A nanobody against a Gag-pol polyprotein

A phenylalanine on one of the target's helices marks this binding site, with a tyrosine, several charged residues and a loop from the start of the chain nearby. The target is a Gag-pol polyprotein from Lithospermum erythrorhizon, possibly just one domain of it, and the binder is a nanobody. All structures and outcomes here are computed, so each statement about binding is a prediction and not a measurement.

Target sequence: MGGDKPKMVLLNANNYAIWKTKMMDRLYVKQLAKPIEKKGVKPTEFTQDWNELDRRCLVYIRDYIDFGIIHHLENEETAYGCWTKLEGLYERKIAAHKVGLVRQLSKLRYLDDQPITEHLN

Starting nanobody: QVQLVESGGGLVQAGGSLRLSCAASGFTFSKNPMWWYRQAPGKEREWVAAINPPGDKTWYADSVKGRFTISRDNAKNTVYLQMNSLKPEDTAVYYCNVKIVAENGEVDLYWGQGTQVTVSA

Structure prediction before any mutation:
């Protein structure tokens, strides 16, 4: 069983979606996922040291971030703060890329086919 | 086999200076960024500094900016941390680190044994 855990990647400009999925799996296996799963809010029934758990999660996440990105995160004092900062940096880029691709596809459809904007919208 | 061996730690009075070295072997040193981390007693490891493969770009945690300088000598396979204006808060074991990324994007982290830095008031 020990040889089956997922291999991790280093976060860079091109692999956020893969990195995010692998990091969540890693945090879950390491029992460090709770600060992310609970969106930074300590559950009322949690009796262990939340700040220690949060710090361990934060350190683990940062270990797999390239140095070109880490300076954007150095002021994030919580794991969830770091996590949402990364989402803001990269999920907006993904959405902008998808919008550009849709625009290109719509342009091709106008050139080759009847306008189908009513059906795509 | 990847090896990282830190040296240069010791006891120093506040305001003093130390220069840490990390001798590297078992990988292509000149093609890899290098990192310094530290771990104070009872705390989790934290990032300190990073340097790109040519050595012309450096990054620092806010807590050490202006006081610490990372550098490298690719001919000697060695990364350095010059620590000036040391404070008791800098007391920690200092580790160098390399993150080796395979062609498929998977990464392995390697750590040295650490060198103790103790800053007395």
């Amino acid at each position: 069983m020990g040889g089956d855990k997922p291999k991790m990647v280093l976060l860079n400009a091109n692999n956020y979606a893969i990195w995010k999925t692998k990091m969540m799996d890693r945090l879950y296996v390491k029992q460090l996922a709770k600060p992310i799963e609970k969106k930074g809010v300590k559950p009322t029934e949690f009796t262990q040291d939340w700040n220690e758990l949060d710090r361990r999660c934060l350190v683990y996440i940062r270990d797999y971030i390239d140095f070109g990105i880490i300076h954007h995160l150095e002021n994030e004092e919580t794991a969830y703060g770091c996590w949402t900062k990364l989402e803001g940096l990269y999920e907006r880029k993904i959405a902008a890329h998808k919008v550009g691709l849709v625009r290109q596809l719509s342009k091709l459809r106008y050139l080759d086919d009847q306008p189908i904007t009513e059906h795509l919208n | 086999q990847v090896q990282l061996v830190e040296s240069g730690g010791g006891l120093v009075q506040a305001g003093g200076s130390l220069r840490l070295s990390c001798a590297a072997s078992g990988f292509t040193f000149s093609k890899n960024p290098m990192w310094w981390y530290r771990q104070a007693p009872g705390k989790e490891r934290e990032w300190v500094a990073a340097i790109n493969p040519p050595g012309d770009k450096t990054w620092y945690a806010d807590s050490v900016k202006g006081r610490f300088t990372i550098s490298r000598d690719n001919a000697k396979n060695t990364v350095y941390l010059q620590m000036n204006s040391l404070k008791p808060e800098d007391t920690a074991v200092y580790y160098c680190n390399v993150k080796i990324v395979a062609e498929n994007g998977e990464v392995d982290l390697y750590w040295g044994q650490g060198t103790q830095v103790t800053v007395s008031a």

Residues are numbered sequentially along each chain, without an antibody numbering scheme. Every replacement is made in the nanobody, on the running best, which at first is the starting design.

1. Pro33 in the binder's CDR1 rests against target Phe67, and Glu106 in CDR3 lies against target Lys7. What follows from Pro33Met/Glu106Asp? Predicted affinity falls sharply, and the starting design stays. The model cannot place this variant reliably, so it has no new contacts to read. Methionine may crowd Phe67, or the shorter aspartate may reach Lys7 poorly, but with both replacements made together neither can be singled out.

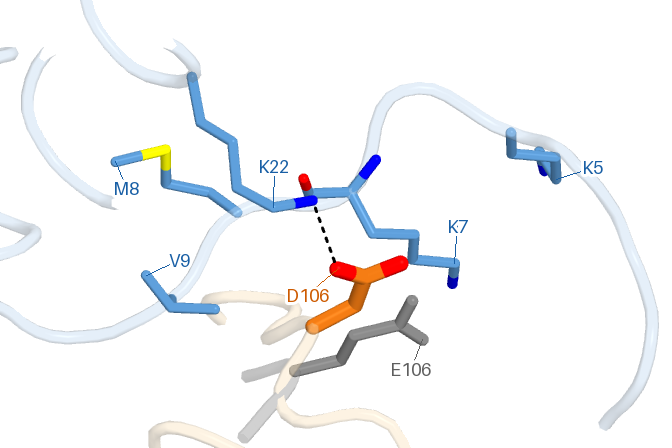
Glu106Asp is shown near target Lys7, Met8 and Val9, with the old side chain in gray, the new one in orange and the target's residues in blue. These views use one predicted model apiece and draw its polar contacts as dashes; a bond that most other predictions lack is treated as absent in the text.

2. The binder's Trp59, in CDR2, touches target Phe67 and His71, while its Leu109, in CDR3, leans on target Tyr64. How does Trp59Phe/Leu109Val compare? Predicted affinity holds about level, and the running best is unchanged. Phe59 still meets Phe67 and His71, and Val109 still meets Tyr64. Both replacements are smaller but remain hydrophobic, which probably lets them do much the same job.

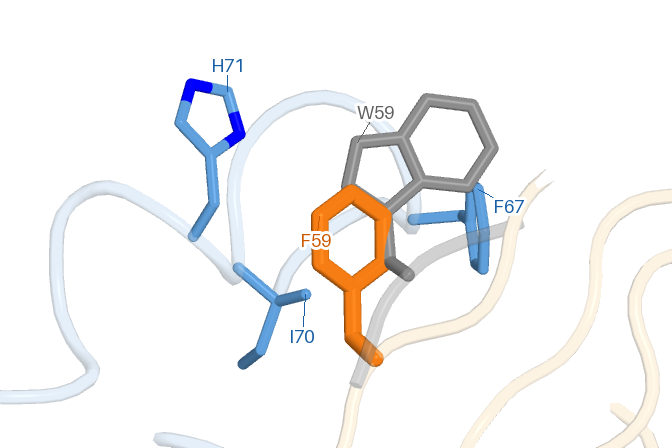
Trp59Phe is shown with target Phe67, Ile70 and His71.

3. What does Pro33Tyr do, when it alone alters the binder's contact with target Phe67? The result is a large fall in predicted affinity, and the replacement is dropped. No dependable arrangement of the complex emerges. Two aromatic rings can stack well, but only if there is room for both. Since tyrosine here and methionine in design 1 are both larger and more flexible than proline, the position may need its compactness or its hold on the backbone.

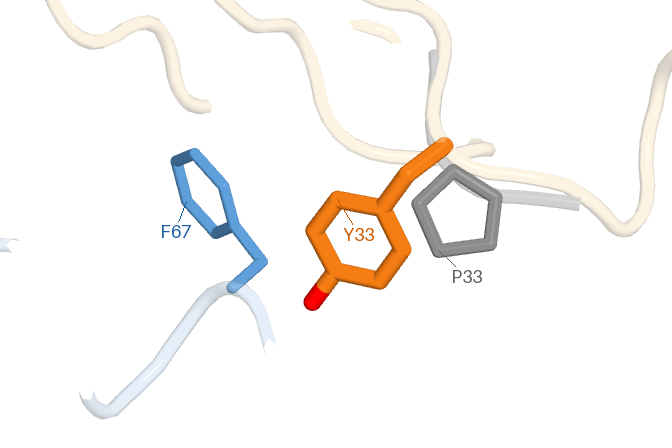
Pro33Tyr is shown beside target Phe67.

4. Leu109Gln puts an amide where the binder's leucine touches target Tyr64. Which way does the prediction move? Predicted affinity falls steeply, so Leu109 stays. The variant's position on the target is uncertain. Glutamine is not far from leucine in size, which suggests that the trouble is polarity: an amide is costly to take out of water and makes a poorer partner for the tyrosine ring.

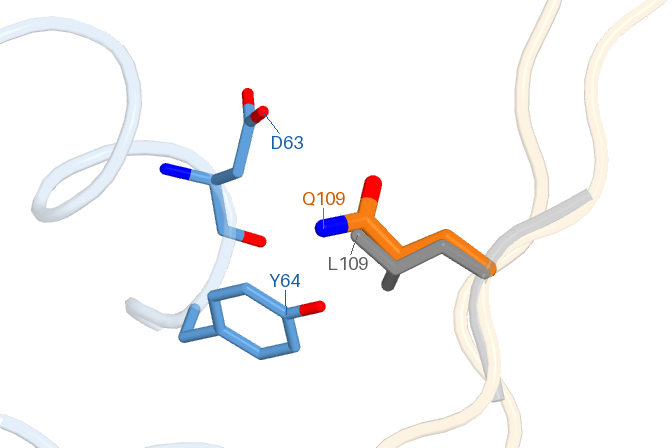
Leu109Gln is shown with target Asp63 and Tyr64.

5. Val107 in the binder's CDR3 forms a backbone-to-backbone hydrogen bond with target Met8 and nestles among target Met8, Val9, Leu10 and Tyr64. What is the effect of Val107Leu? Modest as the replacement looks, predicted affinity falls a long way, and valine is retained. The model finds no convincing fit. Leucine's extra carbon may overfill this niche, and valine, which branches close to the backbone, may better support the extended shape that pairs with Met8.

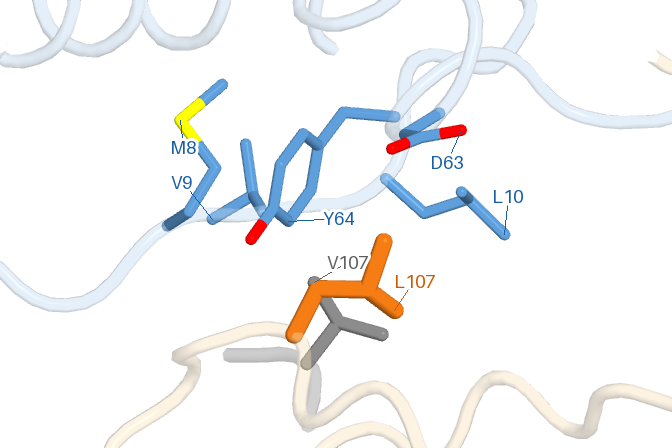
Val107Leu is shown among target Met8, Val9, Leu10 and Tyr64.

6. How does the binder fare with Leu109Asn, which gives target Tyr64 a short amide in place of leucine? Again there is a large fall in predicted affinity, and the running best stands. The complex cannot be modelled with any assurance. Asparagine resembles leucine in outline, so this result strengthens the inference that the contact depends on a nonpolar surface.

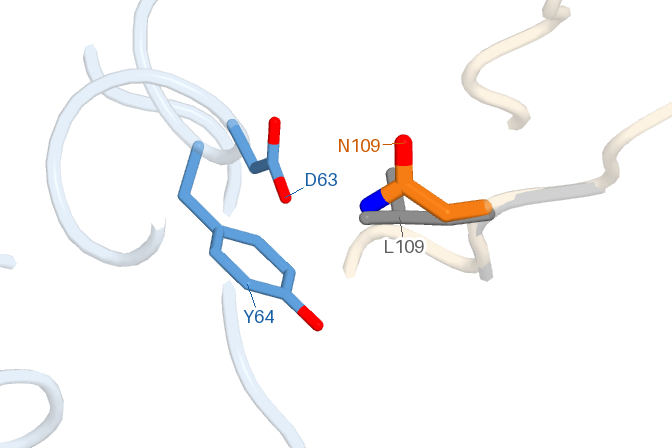
Leu109Asn is shown with target Asp63 and Tyr64.

7. The binder's Trp35, in CDR1, spans target Asp66, Phe67 and Ile70, and Leu109 sits against target Tyr64. What comes of Trp35Asp/Leu109Tyr? Predicted affinity falls heavily, and neither replacement is kept. With no trustworthy complex to inspect, the cause is a matter of inference. Aspartate removes a broad ring and brings a negative charge near Asp66, both plausible liabilities, although Tyr109 could also contribute.

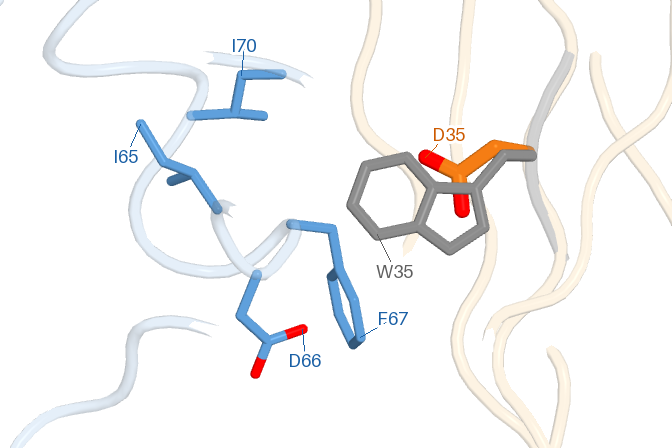
Trp35Asp is shown with target Asp66, Phe67 and Ile70.

8. Lys99 in the binder's CDR3 donates a hydrogen bond to the backbone of target Asp63. Where does Lys99Ser leave the design? It ends up far below the running best in predicted affinity and is set aside. Its placement is unresolved. Serine can form hydrogen bonds but is probably too short to make this one, and it also gives up a positive charge near an acidic target residue.

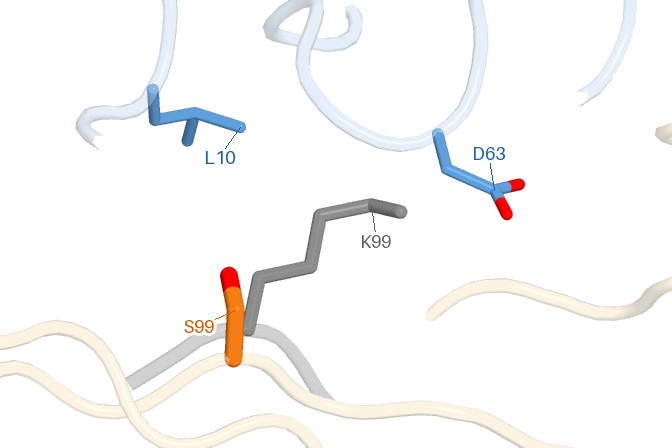
Lys99Ser is shown with target Leu10 and Asp63.

9. Lys99Met/Leu109Lys changes both the binder's hydrogen bond donor to target Asp63 and its contact with target Tyr64. What happens? Predicted affinity falls by a wide margin, leaving the running best as it is. The model settles on no clear binding mode. Methionine keeps much of lysine's length but lacks its amine, while Lys109 puts a charge at a hydrophobic contact. Either could account for the loss.

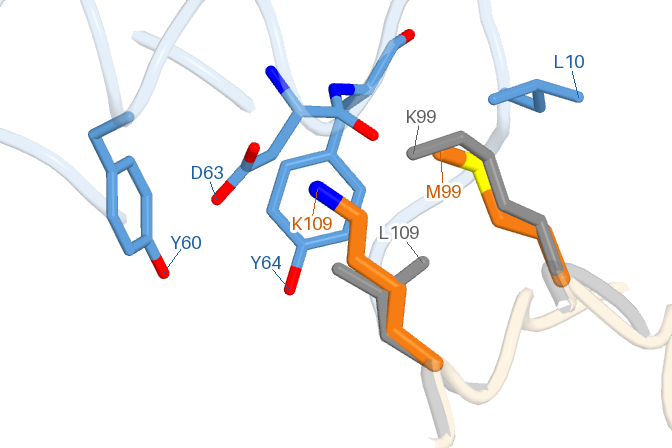
Lys99Met/Leu109Lys is shown with target Leu10, Tyr60, Asp63 and Tyr64.

10. What if Leu109Glu turns the binder's leucine against target Tyr64 into an acid? A steep fall in predicted affinity follows, and leucine remains. Once more the variant cannot be docked reliably. Glutamate probably shares the drawback of the two amides, and its charge may also be repelled by neighboring target Asp63.

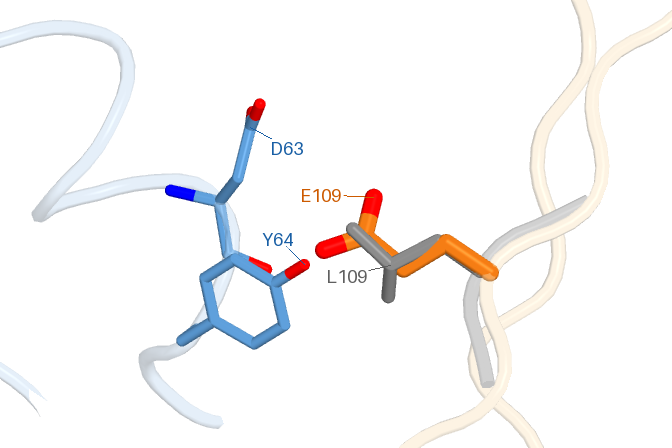
Leu109Glu is shown with target Asp63 and Tyr64.

11. Trp35Phe/Leu109Tyr replaces the binder's tryptophan over target Asp66, Phe67 and Ile70, along with its leucine at target Tyr64. How does this pair of rings perform? Predicted affinity falls far, and the pair is discarded. No credible complex is available to explain why. Phenylalanine may cover too little of the surface that tryptophan covers, but Tyr109 is also present in design 7 and could be behind both losses.

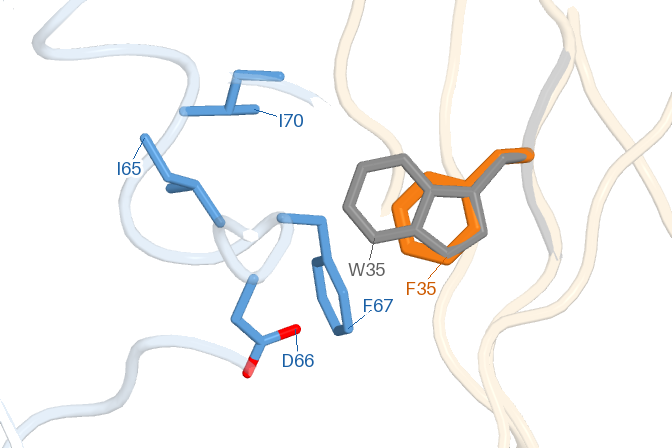
Trp35Phe is shown with target Asp66, Phe67 and Ile70.

12. Thr58 in the binder's CDR2 has no lasting contact with the target, whereas Leu109 touches target Tyr64. What does Thr58Ala/Leu109Phe bring? Predicted affinity rises, and this design becomes the running best, carrying both replacements forward. Phe109 lies against target Asp63 as well as Tyr64, while Ala58 makes no steady contact. Elsewhere, binder Glu46 loses its salt bridge to target Arg55, and binder Trp59 leaves Phe67. The broader nonpolar face at 109 is a plausible source of the gain, but an indirect effect of Ala58 cannot be excluded.

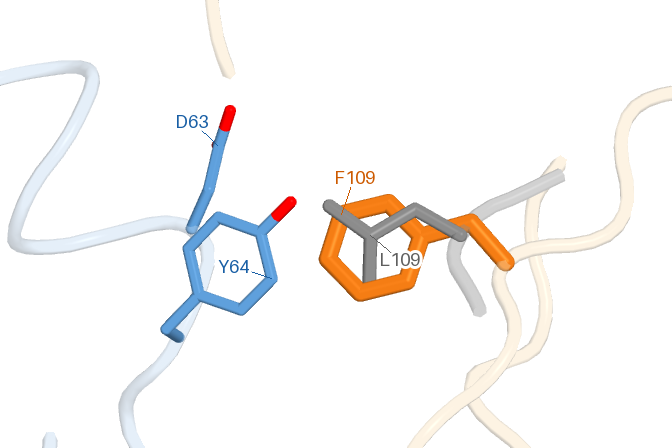
Leu109Phe is shown with target Asp63 and Tyr64.

13. Gly105 in the binder's CDR3 only grazes target Val9 and Leu10, and Phe109 now covers target Asp63 and Tyr64. What is the result of Gly105Arg/Phe109Trp? Predicted affinity falls drastically, so design 12 remains the running best. The model is unsure where this variant sits. Losing glycine may prevent the loop from turning as it did, or tryptophan may be too bulky at 109; the pair does not separate these possibilities.

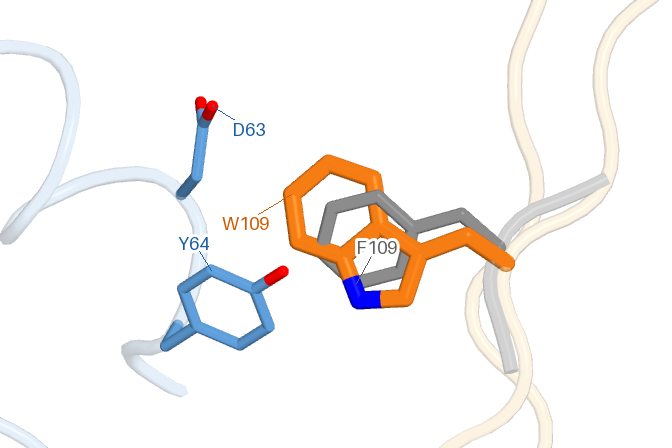
Phe109Trp is shown with target Asp63 and Tyr64.

14. In the running best, the binder's Trp59 touches target Ile70, His71 and Glu74. What does Trp59Ile change? Predicted affinity rises, and the replacement joins the running best. Ile59 contacts Phe67 and Ile70, binder Trp47 now reaches target Ile70 too, and the salt bridge from binder Glu46 to target Arg55 returns. A compact hydrophobic side chain may let this face of the nanobody settle better against the helix. Design 2, with phenylalanine here, also suggests that tryptophan's full bulk is unnecessary.

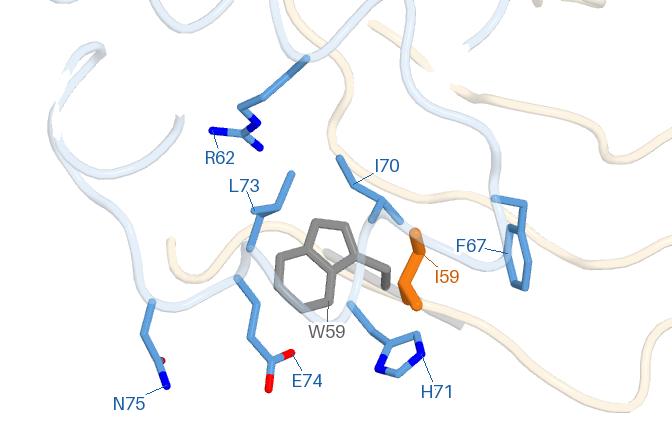
Trp59Ile is shown with target Phe67, Ile70, His71 and Glu74.

15. How does Phe109Gln play out, with an amide replacing the binder's ring against target Asp63 and Tyr64? Predicted affinity falls, plainly though less severely than with glutamine in design 4, and Phe109 is kept. Gln109 forms a hydrogen bond to the backbone of Asp63 but no longer lies against Tyr64. Binder Lys99 also gains a hydrogen bond to that backbone and a contact with target Leu10. These additions apparently do not make up for the lost hydrophobic contact.

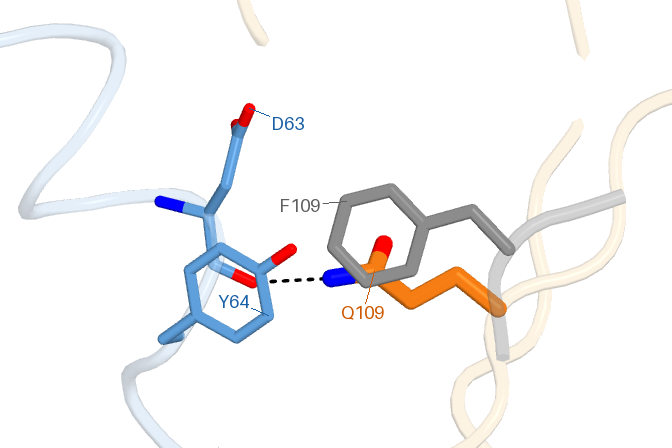
Phe109Gln is shown with target Asp63 and Tyr64.

The overall best is design 14, which differs from the start by Thr58Ala/Trp59Ile/Leu109Phe. Its predicted affinity is far higher than that of the starting nanobody, though confidence in its modelled interface is only moderate.

Final nanobody: QVQLVESGGGLVQAGGSLRLSCAASGFTFSKNPMWWYRQAPGKEREWVAAINPPGDKAIYADSVKGRFTISRDNAKNTVYLQMNSLKPEDTAVYYCNVKIVAENGEVDFYWGQGTQVTVSA

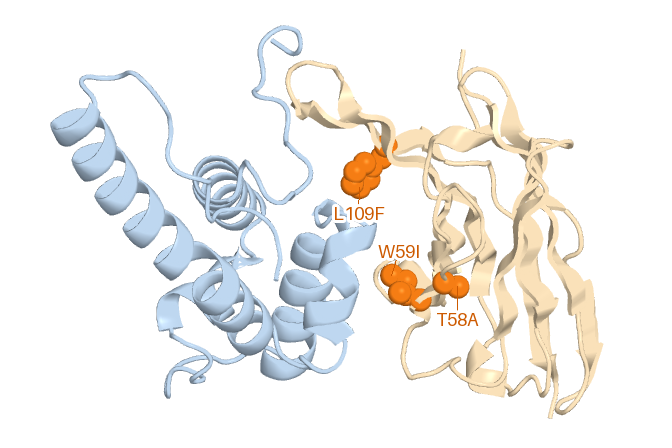
The whole final complex is shown with the target in pale blue, the binder in pale orange and the side chains that differ from the start as orange spheres.

Against this target, the predictions favor well-fitted hydrophobic side chains on two patches. At target Phe67 and Ile70, they favor a compact isoleucine at binder position 59 and keeping Pro33, with Trp35 and Trp47 alongside, although Trp35 is never varied alone and Trp47 is untested. At target Tyr64 and the loop from Met8 to Leu10, they favor valine at binder position 107 and a nonpolar residue at 109, with phenylalanine in the best design. Lys99 also appears worth keeping, even though its hydrogen bond is absent from the final model.

Around these patches, the final model has binder Tyr37 hydrogen-bonded to target Asp63, and salt bridges from binder Glu44, Glu46, Lys65 and Asp108 to target Arg56, Arg55, Glu74 and Lys7, respectively, none of them tested by replacement. The predictions argue against extra bulk at 33 or 107, a short side chain at 99 and, most consistently, an amide or a charge at 109.